A phenylalanine on a loop, just past a tyrosine and a proline, is the most distinctive residue of this site on a HEPN domain-containing protein from Adlercreutzia. The helices beside it are dotted with acidic side chains. Every structure and binding outcome here was computed, and none was measured.

Target: MNSDPDYLGGQASFHAQQRAEKYAKAVALEVLGSYGRTHQIDDLIEAVAQAKEIEVPEEILDHAAQLSAYVTMARYPAGFEISAEDAREAIAYSDEVVGFLVDIGFGKILGMEGE

Starting 74-residue minibinder: SPESAAERELRLLAELASGFSPRAKRGHFTVLKKRVEKAESPEELEYLRQIARALFANDPELQDRFEEVLEARQ

Structure prediction before any mutation:
Amino acid sequence: MNSDPDYLGGQASFHAQQRAEKYAKAVALEVLGSYGRTHQIDDLIEAVAQAKEIEVPEEILDHAAQLSAYVTMARYPAGFEISAEDAREAIAYSDEVVGFLVDIGFGKILGMEGE
Amino acid sequence: SPESAAERELRLLAELASGFSPRAKRGHFTVLKKRVEKAESPEELEYLRQIARALFANDPELQDRFEEVLEARQ
């Protein structure tokens, strides 16, 4: 799927959220040994970051919460659709969130929890 | 009268949303507000109101704020 503005994004937004959720669960499993009872991406990010003593930028948490809302909206689609603009935003947020999760999960760029 | 499929889905959404953190509620508010701003019909706006009532059933401040968003569009 390219960035063609004619694509409308309910499926793309759903897949963007699903991708971010899968990474969050994988990283939580690696770092924490489980992802507990929560399925909210922002909660998983906070739990992993807390365990690694990493500060999470507020906008990362906000964008993760917005990703989850696109899946909620996709499940209740009667009467509206997700615009191409919203889909591009969801994809961008997913890329951002996944990138952050990979960084804190592997520790390679975010080794700044040390001195 | 019997509950429609749409009414059942809204009830289930309210049950799901009852466990949302404040950040999750704000995230849903933000996305839903974007949909209000792009809505093309009164029917779509009314559906968005029903979604918001379910999402924020236990948060009167967010309910009131979302009603203000809807009123600005109408």

Initially, the binder's second helix lay along the target's helices, with R23, K34 and K38 paired to target acids. Binder R35, E44, Y47 and L48 surrounded the target's F80, while L13, on the first helix, rested against target Y76. Mutations always refer to the binder, and each trial built on the current lead, beginning with this design.

In trial 1, the binder with T30Y and V31T, both in the second helix, was predicted to underperform the current lead by a wide margin. Y30 still met target Q66 and added a hydrogen bond to E89. However, V31 had covered target Q66, A69 and Y70, whereas the more polar T31 reached only Y70. Poorer packing may have hurt, though the two mutations were not separated.

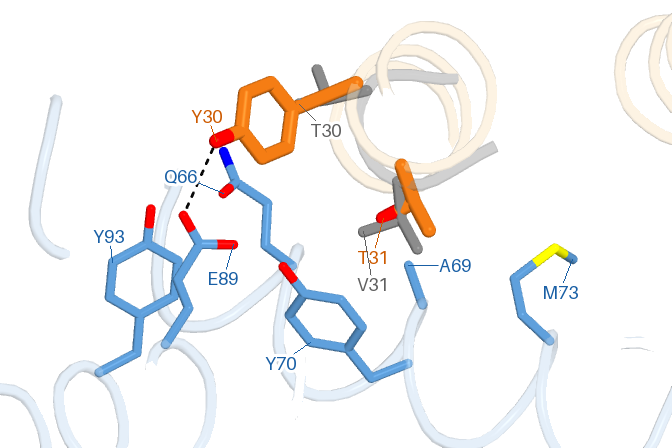
T30Y and V31T near target Q66, A69, Y70 and E89, with old side chains gray, new ones orange and target residues blue. In every panel, a dashed line is a polar contact in that particular model; the text follows the consensus of the predictions, so the two can differ.

Trial 2 combined K34L and K38E, and the model said the interface weakened greatly. These second-helix lysines had formed salt bridges with target E89 and E85, respectively. L34 only grazed the target, and E38, despite a hydrogen bond to target S83, sat near the like charges of E85 and D86. Trading attraction for repulsion was the likely cost.

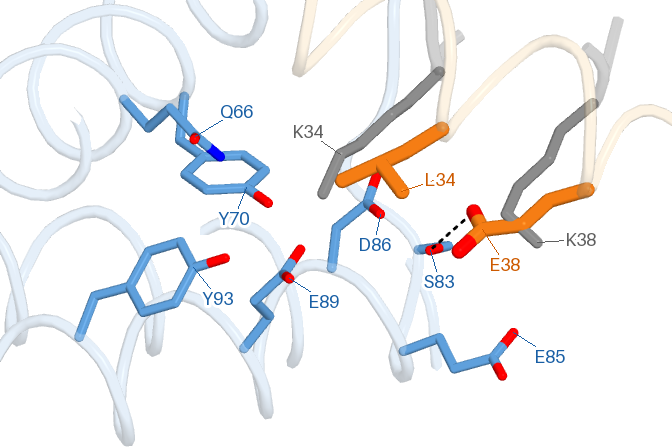
K34L and K38E near target E85, D86 and E89.

With R26K and Y47E in trial 3, the predicted interaction kept about the strength of the current lead. K26 formed a salt bridge with target D62, which the arginine had only brushed. In the third helix, Y47 had contacted target P77, A78 and F80 and hydrogen-bonded to the Y76 backbone, while E47 retained only A78. Gain and loss may have cancelled, and neither mutation was kept.

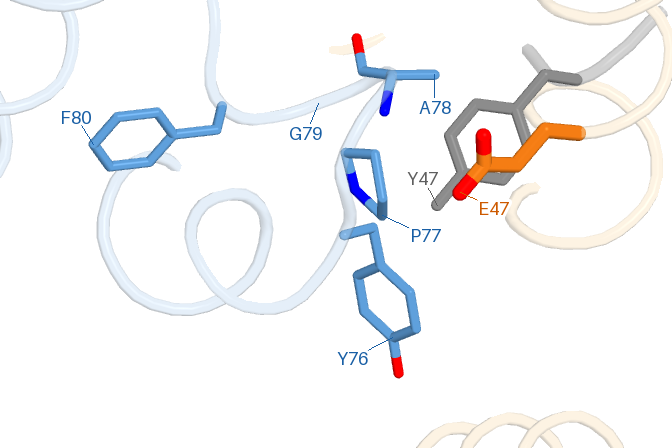
Y47E beside target Y76, P77, A78 and F80.

Taken on its own in trial 4, E9S appeared to favor predicted binding, and it became the current lead. The first-helix glutamate had hardly reached target Y76, but serine hydrogen-bonded to its backbone. Binder L12 also settled against Y76, and binder Y47 gained a bond to the target's A78 backbone while leaving F80. A short, uncharged side chain plausibly let this helix sit closer.

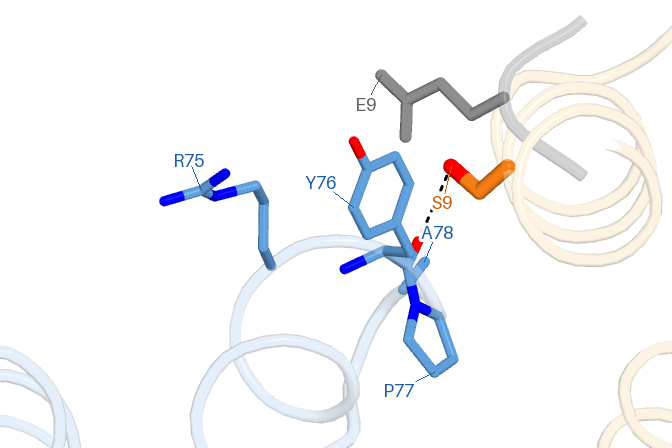
E9S beside target Y76, P77 and A78.

In trial 5, the binder with I51M was predicted to fall far behind the current lead. From the third helix, isoleucine had touched target M73, P77 and F80, while methionine held only M73. Binder S9 and R35 also lost their hydrogen bonds to the target backbone. The compact, branched isoleucine probably supported the loop better than a flexible chain did.

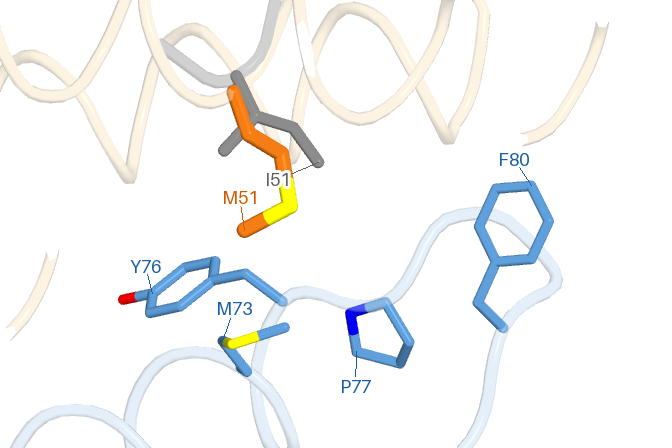
I51M among target M73, P77 and F80.

Trial 6 paired A6I with R23M, which the model said weakened the interface. First-helix A6 had skimmed target A78, and I6 found no lasting contact. M23 stayed against the target but could not replace arginine's salt bridges to D42, E58 and D62. That loss was the obvious suspect, although A6I could have contributed.

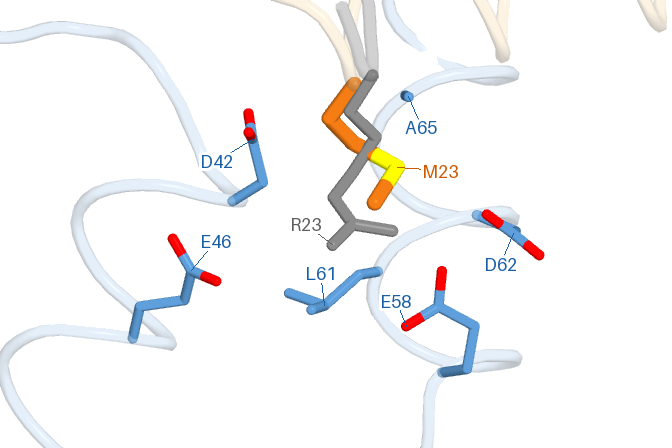
R23M facing target D42, E58, L61 and D62.

The G27I variant in trial 7 roughly kept the current lead's predicted strength and was not adopted. Replacing this second-helix glycine added packing against target D62, A65 and Q66. However, binder H28, T30 and V31 lost packing with target T72, Q66 and A69, respectively, so the extra bulk seemed to trade one set of contacts for another.

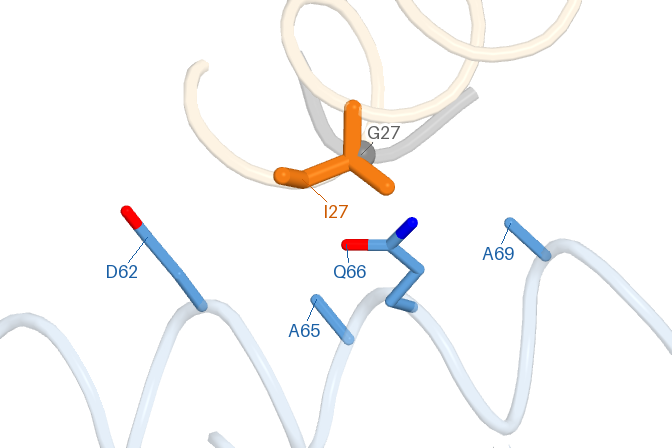
G27I beside target D62, A65 and Q66.

Taken together in trial 8, I51H and L55P appeared to disfavor predicted binding strongly. H51 met target Y76 and P77 but gave up M73 and F80, and position 55 went from grazing M73 to resting on Y76. The whole binder shifted, pulling its S9, L12 and L16 off that tyrosine. Proline could have distorted the third helix, and histidine may have been too polar.

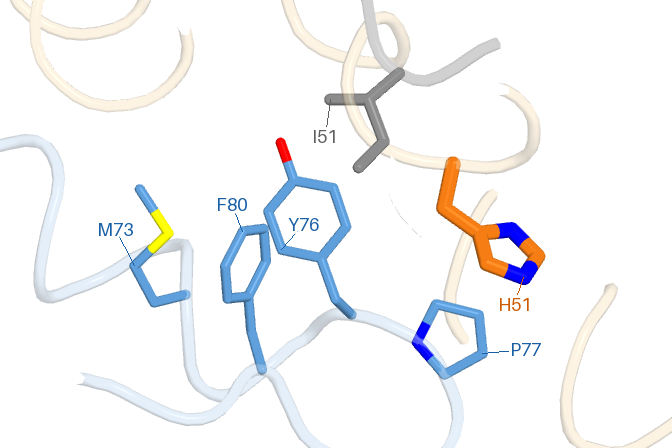
I51H near target M73, Y76, P77 and F80.

In trial 9, the binder with F20I and Y47E was predicted to do much worse than the current lead. Position 20, in a loop, only brushed the target either way. E47 lost the tyrosine's packing and backbone bond at target A78, and binder S9 and L16 lost their hold on Y76. Y47E had been tolerated in trial 3, so F20I or the different background may have mattered.

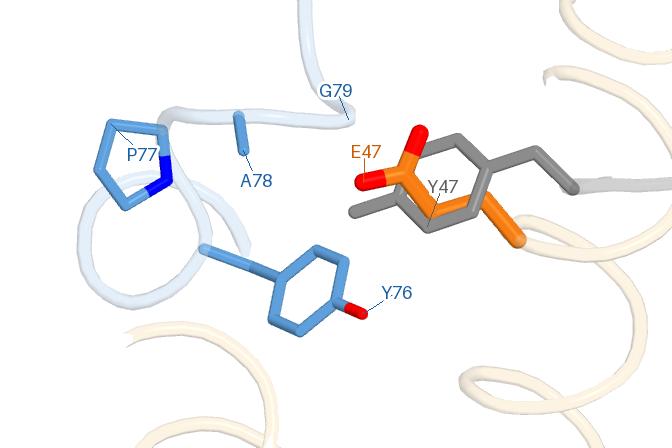
Y47E near target A78 and G79.

Trial 10 introduced R26K and R35F, and the model said the interface suffered badly. This time K26 made no stable contact. Second-helix R35 had lain against target F80 while hydrogen-bonding to the E81 backbone, and F35 did neither, meeting M73 instead. A phenyl ring cannot donate that bond, which made R35F the likelier cause, though it was not isolated.

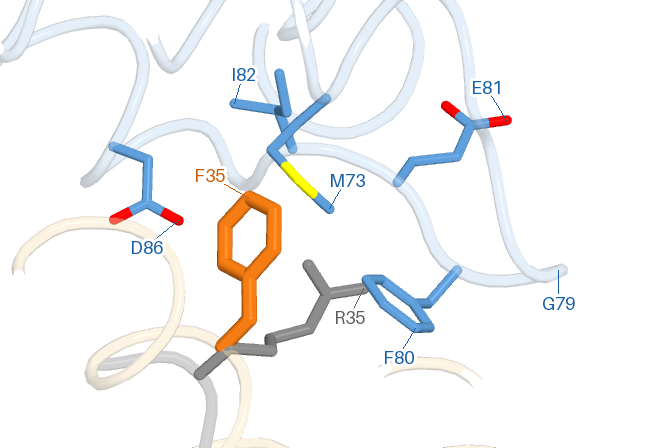
R35F near target M73, F80 and E81.

With A6R and G27A in trial 11, the predicted interaction gained strength, and this variant became the current lead. R6, like alanine before it, only skimmed target A78. A27 packed against target A65 and Q66, where glycine had made little contact, and binder S9 now packed against A78 and bonded to its backbone. Alanine's small, helix-friendly side chain plausibly helped, but the credit belonged to the pair.

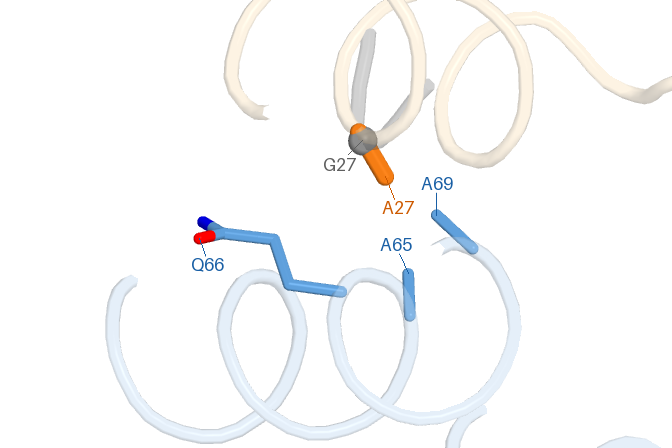
G27A beside target A65, Q66 and A69.

Taken alone in trial 12, S9V appeared to disfavor predicted binding heavily. Serine had nestled against target P77 and A78 and bonded to the A78 backbone. Valine, with no hydroxyl, touched Y76 instead, and binder L13 and L16 lost contacts with target P77 and Y76, respectively. Nonpolar packing seemed a poor substitute for that hydrogen bond.

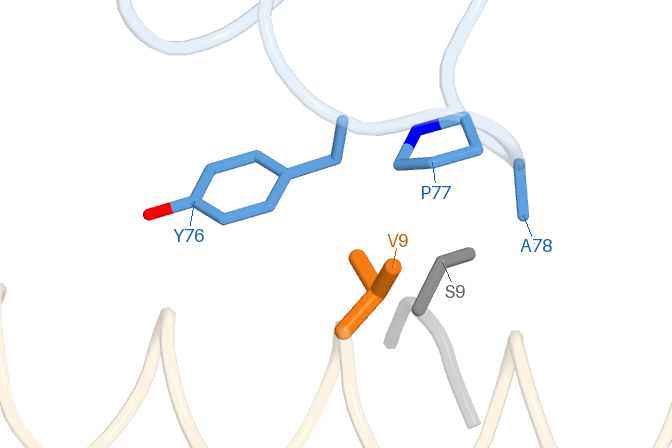
S9V beside target Y76, P77 and A78.

In trial 13, the binder with S9W was predicted to underperform the current lead. Tryptophan reached target M73 and Y76, but the A78 bond disappeared and binder L13 and L16 both came off Y76. The penalty was smaller than valine's, so size alone could not explain this position. Serine's polar fit against the loop probably mattered more.

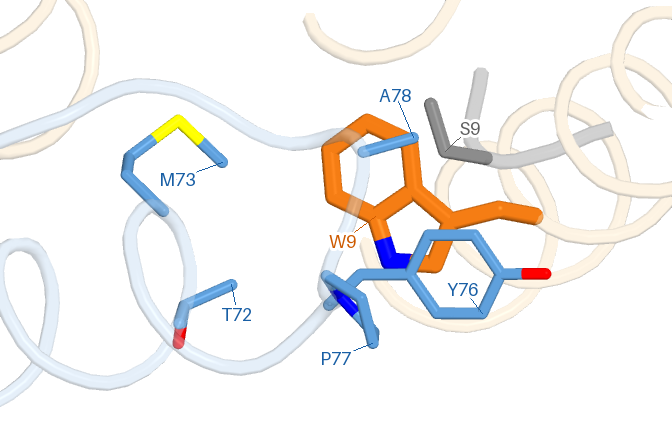
S9W near target M73, Y76 and A78.

Trial 14 tested R23M alone, and the model said it weakened the interface. Methionine preserved arginine's packing against target D42, L61 and A65, but the salt bridges to D42, E58 and D62 were gone. With no contact changes elsewhere, this was good evidence that the positive charge mattered.

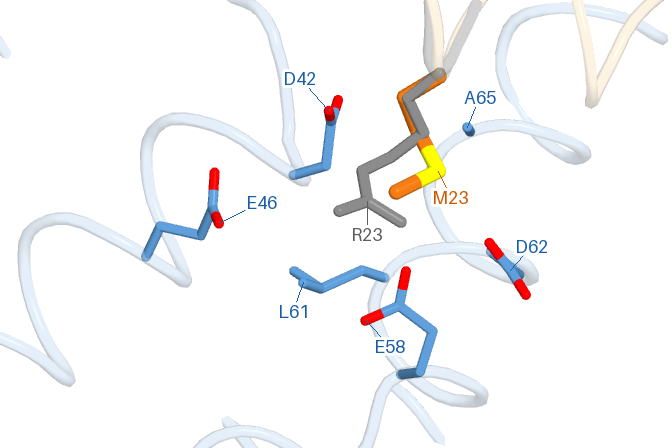
R23M among target D42, E58, D62 and A65.

The Y47N variant in trial 15 held about the same predicted strength as the current lead and was not kept. Asparagine merely brushed target A78 and G79, losing the tyrosine's packing and backbone bond at A78. Binder L10, L12 and V31 picked up contacts while L13, H28 and I51 lost some, suggesting that the interface could adjust without this ring.

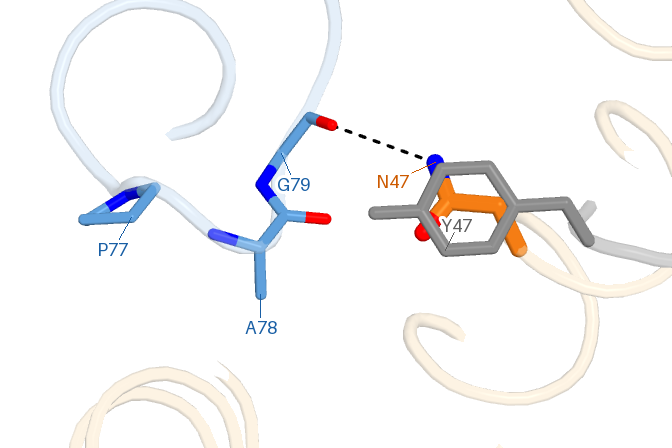
Y47N near target A78 and G79.

Together in trial 16, L10N and R35Q appeared to disfavor predicted binding sharply. First-helix L10 had no stable target contact, and N10 only grazed Y76. Q35 stayed on target F80 but hydrogen-bonded to D86 in place of the E81 backbone, while binder S9 lost its grip on A78. Either mutation could have loosened the hold on the loop.

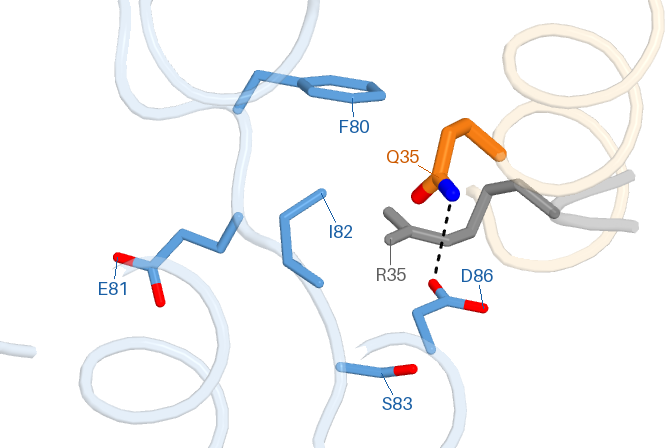
R35Q near target F80, E81 and D86.

In trial 17, the binder with Y47N and I51M was predicted to bind less well than the current lead. N47 again lost the bond to target A78. M51 spread over target M73, A78, G79 and F80 but left P77, as did binder L13. Since Y47N alone had been neutral and I51M had hurt an earlier lead, methionine was the likelier problem despite its wider reach.

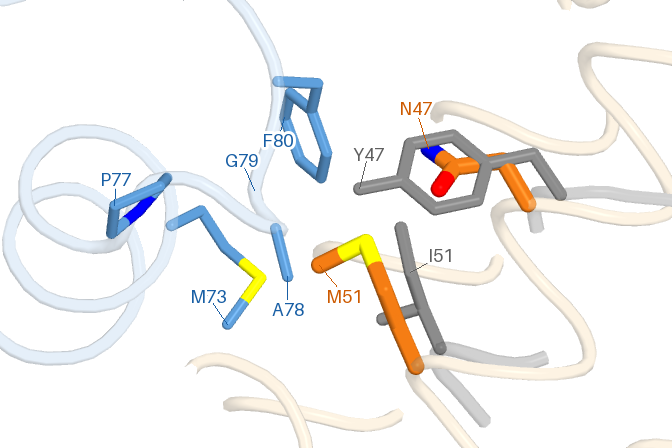
Y47N and I51M near target M73, P77, A78 and F80.

The best design overall came from trial 11 and carried A6R, E9S and G27A. It was predicted to bind far better than the start, with a confidently modelled interface.

Final binder: SPESARERSLRLLAELASGFSPRAKRAHFTVLKKRVEKAESPEELEYLRQIARALFANDPELQDRFEEVLEARQ

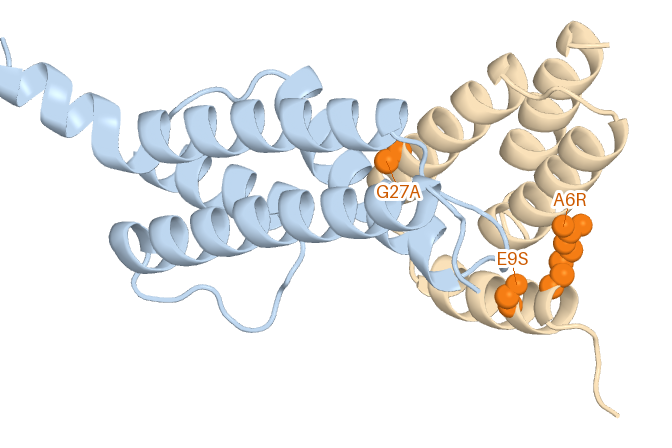
The final complex, with the target pale blue, the binder pale orange and side chains that differ from the start as orange spheres.

Overall, the predictions favored a close fit around the target's Y76 to E81 stretch. On the binder, that meant serine at 9 bonding to the backbone, leucines at 13 and 16 against target Y76, and isoleucine at 51 against P77 and F80. Binder L32, L48 and R35 also surrounded F80, with R35 reaching the E81 backbone, although its role was never isolated. Position 47 was more forgiving.

Along the target's helices, the predictions favored positive charge, most clearly binder R23 among target D42, E58 and D62, and probably K34 and K38 opposite E89 and E85. Between these patches, the best design had small, nonpolar A27 and V31, and isoleucine at 27 offered no net gain. The substitutions to avoid were valine or tryptophan at 9, methionine at 23 or 51, and, on evidence from paired mutations only, an acid at 38 or proline at 55.